The target was the DNA-directed RNA polymerase sigma-70 factor.

Target sequence: MQQELKDLLPALRRFAYSLTGSMADADDLLQNTVERILTRDMPSDVDLTKWAFRICRNVWIDECRARKVRRDATENPELSDGQVTDGEHQTTKEIEWSRVDAAMSRLPEDQRQIISLVAIQGMPYKMVAEILEVPKGTVMSRLARARAALSEALSPATLRSES

Starting minibinder sequence: SNDELLEWGLSIFRKMKEAGLLSFPGKGEDYGEKIKKIDKILDKMARRLYRYWKKKNPDAPPVDVEEFVKEFKKQAKKILQ

Modelled complex:
């Protein structure tokens, strides 16, 4: 189990980054996820990959709820965790990847989770539905909306107006 | 008890260290900044481990959380040496 979990860390880190939008927050989310996995009794016949991603998502949901509580208590808006880094203007491909990260950070949480699991991780829709605890039809509809939002954000007209 | 929580928390920490599941900053980083980041990471870890332990042991006597966190960080830093 521990070696299998170690082998999952790169994929889990990518998922955590897609959820949090920052490397520091992604590292913290990943560490919290590993701690929770190691402090629980894993069912003997459960797929570790599915279980680990579900825990990571649930840890993130808990963190989002905690952030909302802190924001409401202070009456300050939550600071956005942008995926935007200091600009590196090296190539058109590198600029394009920075824009993809920015577009991902602007997606609603449910759409960001769907794109990460389906497009980035390459998971079957059934597995994604189980991780997210939603019907398969919800996965498909969220994916369609997420793809439309990304396509619009990355369209030539949008890119010209933002450059 | 505090001793039971501390022993359990350190056992989880050792398991993570031995399995290569710890992520700390600072390959070639400033020593002072590295120390501060490690302290912050251990503080968060101790507080999360307390919450997990409390859920698993709902009938356990009350624990001085700040004393646990302080002692956990102290012992975890020794393990990292």
């Amino acid at each position: 189990m521990q070696q299998e979990l170690k082998d999952l860390l790169p994929a889990l880190r990518r998922f955590a980054y897609s959820l949090t939008g920052s490397m520091a927050d992604a590292d913290d989310l990943l560490q919290n996820t590993v701690e929770r996995i190691l402090t629980r009794d894993m069912p003997s016949d459960v797929d570790l990959t599915k279980w680990a991603f579900r825990i990571c998502r649930n840890v993130w949901i808990d963190e989002c709820r905690a952030r909302k509580v802190r924001r409401d208590a202070t009456e300050n808006p939550e600071l956005s965790d942008g995926q935007v880094t200091d600009g590196e203007h090296q190539t058109t491909k590198e600029i394009e990847w920075s824009r993809v990260d920015a577009a991902m950070s602007r997606l609603p949480e449910d759409q960001r989770q769907i794109i990460s699991l389906v497009a980035i991780q390459g998971m079957p829709y059934k597995m994604v539905a189980e991780i997210l605890e939603v019907p398969k039809g919800t996965v498909m509809s969220r994916l369609a909306r997420a793809r439309a939002a990304l396509s619009e954000a990355l369209s030539p007209a949008t890119l010209r107006s933002e450059s | 008890s505090n001793d039971e929580l501390l022993e359990w928390g350190l056992s989880i920490f050792r398991k993570m260290k031995e399995a290569g599941l710890l992520s700390f900053p600072g390959k070639g980083e400033d020593y002072g900044e590295k120390i501060k980041k490690i302290d912050k990471i251990l503080d968060k870890m101790a507080r999360r481990l307390y919450r997990y332990w409390k859920k698993k042991n709902p009938d356990a006597p009350p624990v001085d959380v700040e004393e646990f966190v302080k002692e956990f960080k102290k012992q975890a830093k020794k393990i990292l040496q």

All structures and binding outcomes described here were computed rather than measured.

With L21I/R48S/Y52N applied to the starting binder, predicted binding was greatly reduced. In the binder's loop, I21 still met target L9 and V34 but lost L5, K6 and a backbone hydrogen bond to Q31. On helix 2, S48 offered only a hydrogen bond to target E35, where the longer, positive arginine had formed salt bridges with D28 and E35. N52 remained against target T39. The starting sequence stayed the working design.

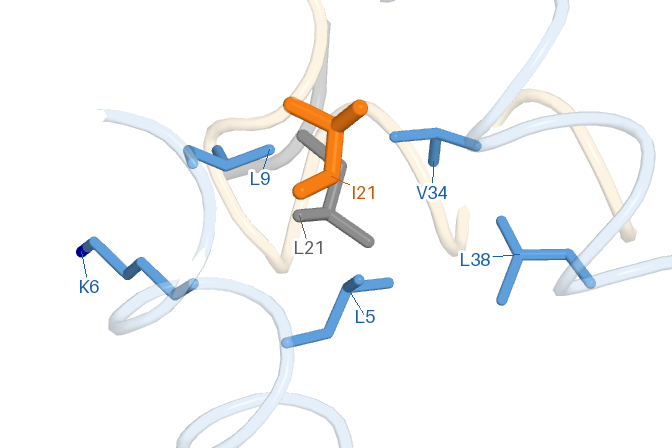
L21I near target L5, K6, L9 and V34, with the old side chain gray, the new one orange and target residues blue. Each close-up shows one of several predicted models, with close polar atoms joined by dashes; the discussion ignores those that don't recur across predictions.

Once the binder acquired M16L/M45F/Y52R, the modelled complex was much less stable. L16, on helix 1, and F45, on helix 2, both lost touch with target Q31. R52 hydrogen-bonded to target N32 but lay near target R36, where like charges may have repelled.

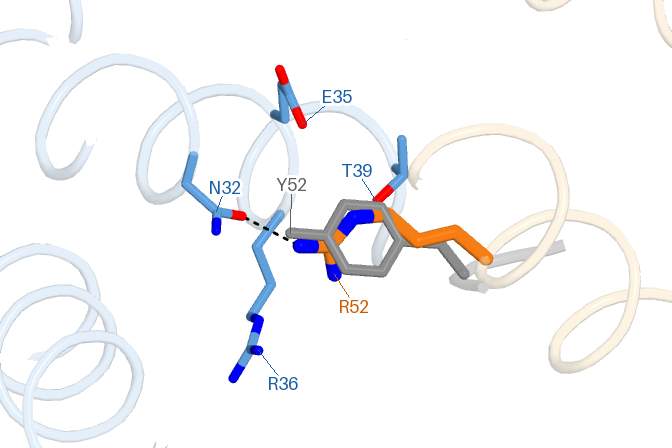
Y52R beside target N32, E35, R36 and T39.

With the working design as the baseline, I12W/A19V/M45Q sharply lowered predicted affinity. On the target, T39 had met the binder's I12, Q2 its A19, and Q31 and E35 its M45. The variant could not be placed reliably, leaving the cause unresolved.

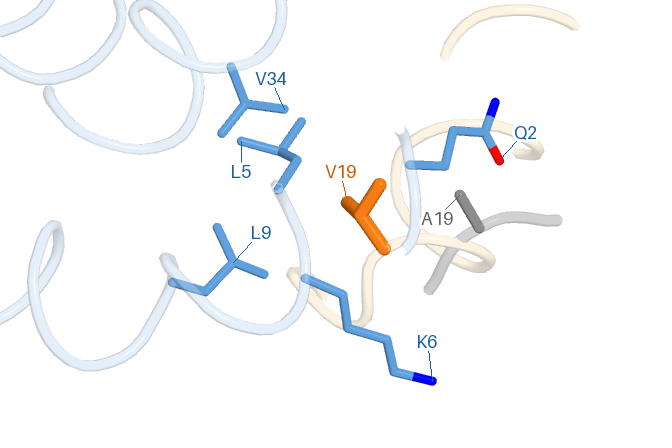
A19V near target Q2, L5, K6 and L9.

With M45L/Y52R applied, binding was expected to be far weaker. L45 kept target E35 but not Q31, which also lost its contact with binder M16 and its hydrogen bond with the binder's L21 backbone. R52 gained hydrogen bonds to target N32 and a salt bridge with E35, yet again approached R36. The new polar contacts apparently could not offset the other changes.

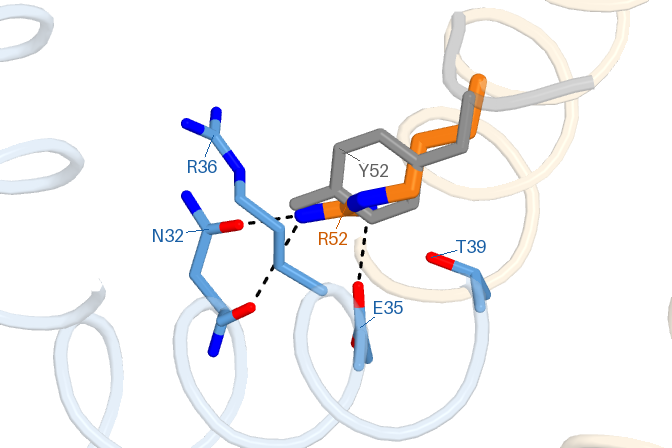
Y52R among target N32, E35, R36 and T39.

A binder carrying K15M/M16F/R48Q was predicted to form a much less stable complex. Neutral glutamine could not reproduce the salt bridges of R48, and phenylalanine may have fitted poorly where flexible M16 had lain against target Q31, V34, E35 and L38. No dependable structure was available to confirm either idea.

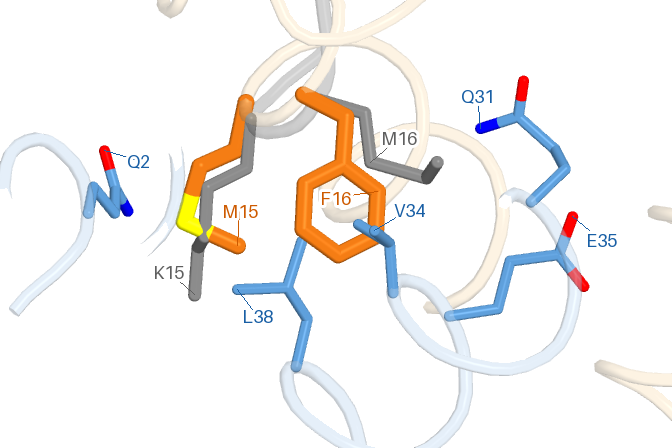
M16F and K15M overlaid on the working design's pose, near target Q2, Q31, V34, E35 and L38.

Relative to the working design, R48A/Y52R lowered computed affinity steeply. The binding geometry was uncertain, but the edits removed a positive charge from beside target D28 and E35 and added one at a position that had earlier brought it near target R36, plausibly a poor exchange.

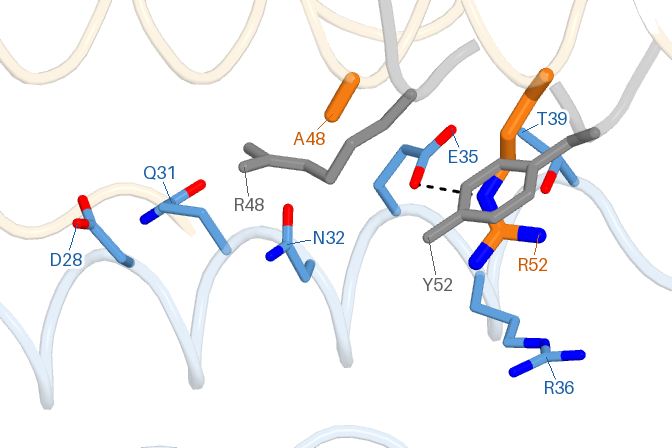
Y52R and R48A with target D28, N32, E35, R36 and T39.

With M16I/L21A/Y52F applied, predicted binding was roughly maintained. I16 retained only target E35, and A21 only target L9 and V34, while F52 lay against target R40 as well as T39. That added contact may have compensated, although the contacts did not clearly explain why so much lost packing was tolerated. The edits were not kept.

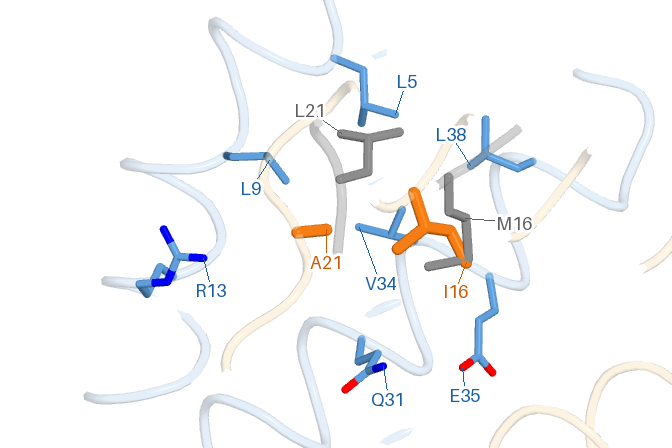
L21A and M16I near target L9, Q31, V34, E35 and L38.

When the binder took on K15H/L22A/R48M, the modelled complex became far less stable. K15 and the loop residue L22 had only grazed target Q2 and Q31, respectively. Loss of the R48 salt bridges was therefore the likeliest explanation, though no trustworthy arrangement emerged to test it.

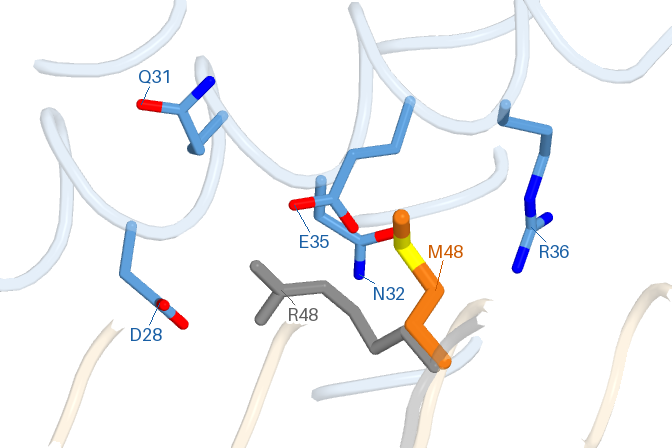
R48M superimposed on the working design's pose, beside target D28, N32 and E35.

Against the working design, W8H/K15S greatly lowered predicted affinity. Both edits shrank helix 1 side chains: W8 had rested on target T39, whereas K15 had scarcely reached target Q2. The large tryptophan ring may have supported the interface or the binder's fold, but the variant's placement was too uncertain to tell.

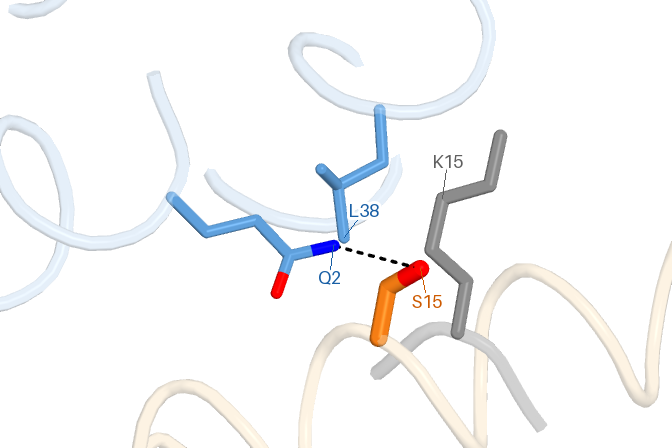
K15S near target Q2 and L38.

With L21F/I41M applied, predicted binding was enhanced. F21 kept target L9 and exchanged L5, K6 and V34 for packing against L30 and Q31. On helix 2, where I41 had made no lasting contact, M41 lay against target Q31 and formed a backbone hydrogen bond with it, while those from binder positions 21 and 23 disappeared. Elsewhere, binder K44 gained a salt bridge with target D28, K15 reached target L38, and A19 shifted from target Q2 to L5. The aromatic ring and flexible methionine seemed to fit well around Q31, though neither could be credited alone. This became the working design.

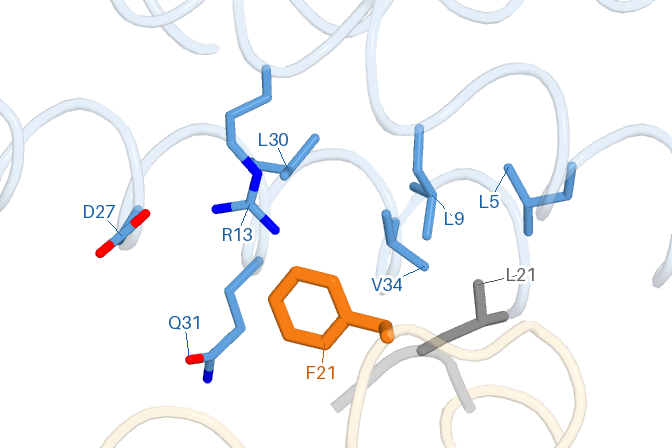
L21F among target L5, L9, L30, Q31 and V34.

Once this new working design acquired A19S/M41R/Y52F, the complex was predicted to be less stable. S19 still met target L5, and F52 added target R40. R41 hydrogen-bonded to target Q31 but no longer packed against it, suggesting that polar bonding was an inadequate substitute for methionine's nonpolar contact. Serine beside a leucine may also have carried a cost.

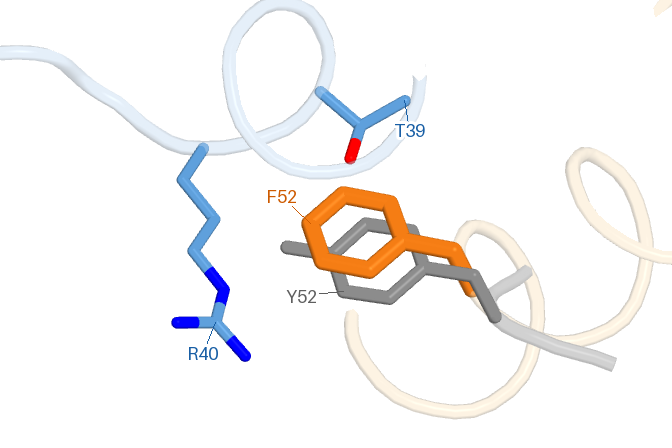
Y52F beside target T39 and R40.

Compared with the working design, K15F/F21Y/M41Q lowered modelled affinity severely. The replaced residues had covered target L38, L9, L30 and Q31. Added polarity at binder positions 21 and 41 might have disturbed that packing, but no reliable complex was obtained.

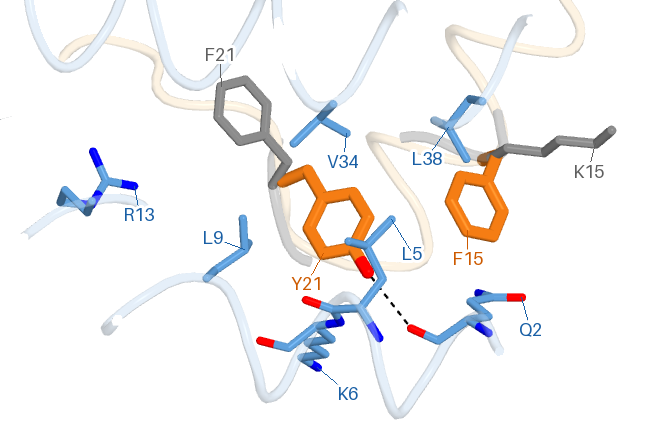
F21Y and K15F near target L5, L9, R13, V34 and L38.

With I12V/A19I/I35A applied, binding was predicted to strengthen. On helix 1, A19 had touched only target L5, whereas the larger I19 spanned Q2, L5, K6 and L9. V12 preserved the contacts with target L38 and T39, and binder position 35, on helix 2, had no persistent target contact before or after. Fuller hydrophobic packing at position 19 was thus the probable, though not isolated, source of the gain. All three edits entered the working design.

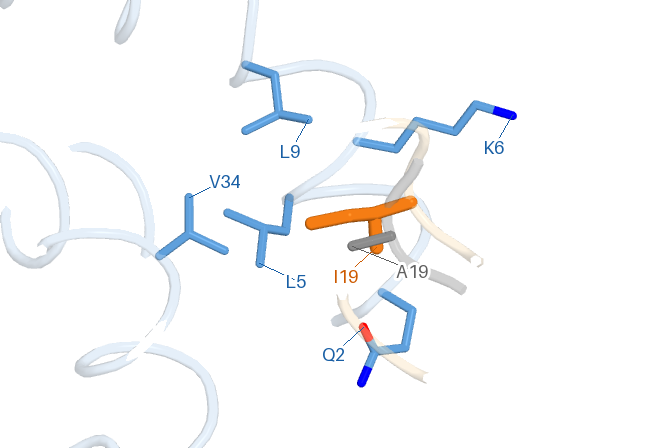
A19I beside target Q2, L5, K6 and L9.

Adding E18T/I19L/R48H made the computed complex much less stable. Position 18 stayed peripheral, and L19 traded target L9 for L38. H48 hydrogen-bonded to target E35 but lost the salt bridges and the contact with N32, probably because histidine is shorter and mostly uncharged. Binder M41 also lost its backbone hydrogen bond to target Q31, and M45 its contact with target E35.

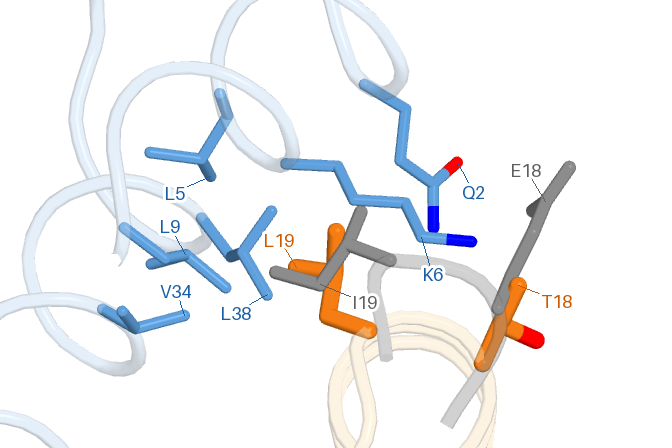
I19L and E18T near target Q2, L5, K6, L9 and L38.

Taking the working design as the reference, E18Q/M41P/M45D drastically lowered expected affinity. No convincing binding mode was found. On chemical grounds, proline could have distorted helix 2 where M41 had engaged target Q31, and aspartate could have repelled target E35, against which M45 had rested.

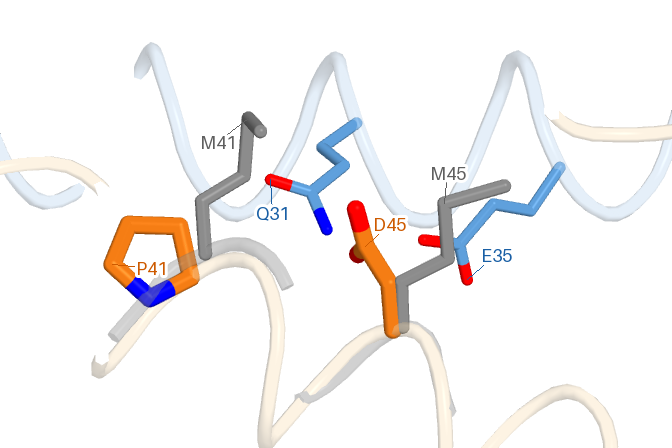
M45D and M41P laid over the working design's pose, beside target Q31 and E35.

With M16Y/I19Q applied, predicted binding was about unchanged. Y16 kept target V34 and L38 and exchanged E35 for Q31, while Q19 retained only target L5. Binder V12 lost target L38, and F21 lost target Q31. Either tyrosine compensated or broad packing at position 19 mattered less than it had seemed; the contacts did not settle which. The edits were not adopted.

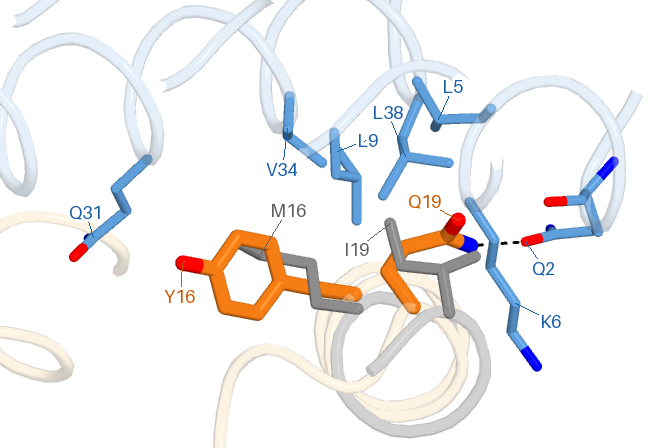
I19Q and M16Y with target Q2, L5, Q31, V34 and L38.

The best design overall carried I12V/A19I/L21F/I35A/I41M. It was predicted to bind far better than the starting binder, and its interface was modelled with confidence.

Final sequence: SNDELLEWGLSVFRKMKEIGFLSFPGKGEDYGEKAKKIDKMLDKMARRLYRYWKKKNPDAPPVDVEEFVKEFKKQAKKILQ

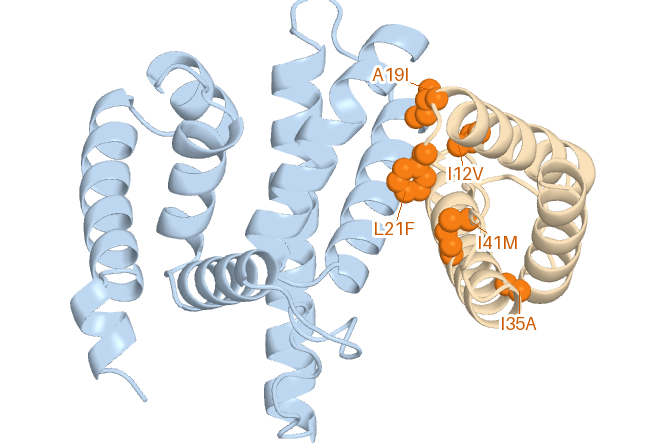
The final complex, with the target pale blue, the binder pale orange and side chains differing from the start as orange spheres.

Taken together, the predictions favored a largely nonpolar binder surface joined to well-placed positive charge. On helix 1, W8, V12, K15 and M16 covered target V34, E35, L38 and T39, and a branched hydrophobic residue at position 19 reached target Q2, L5, K6 and L9. Aromatic F21 and flexible M41 flanked target Q31. Along helix 2, K44 paired with target D28, R48 with target D28 and E35, M45 lay against target E35, and an aromatic ring at position 52 met target T39 and R40. Binder positions 16, 19 and 21 allowed some variation.

The predictions disfavored every design that replaced binder R48, M45 or K15, put arginine at position 52 near target R36, or introduced a polar residue or proline at position 41. Because edits always came in groups, these preferences remained inferences, with retention of the long, positive R48 beside the target's acidic residues among the best supported.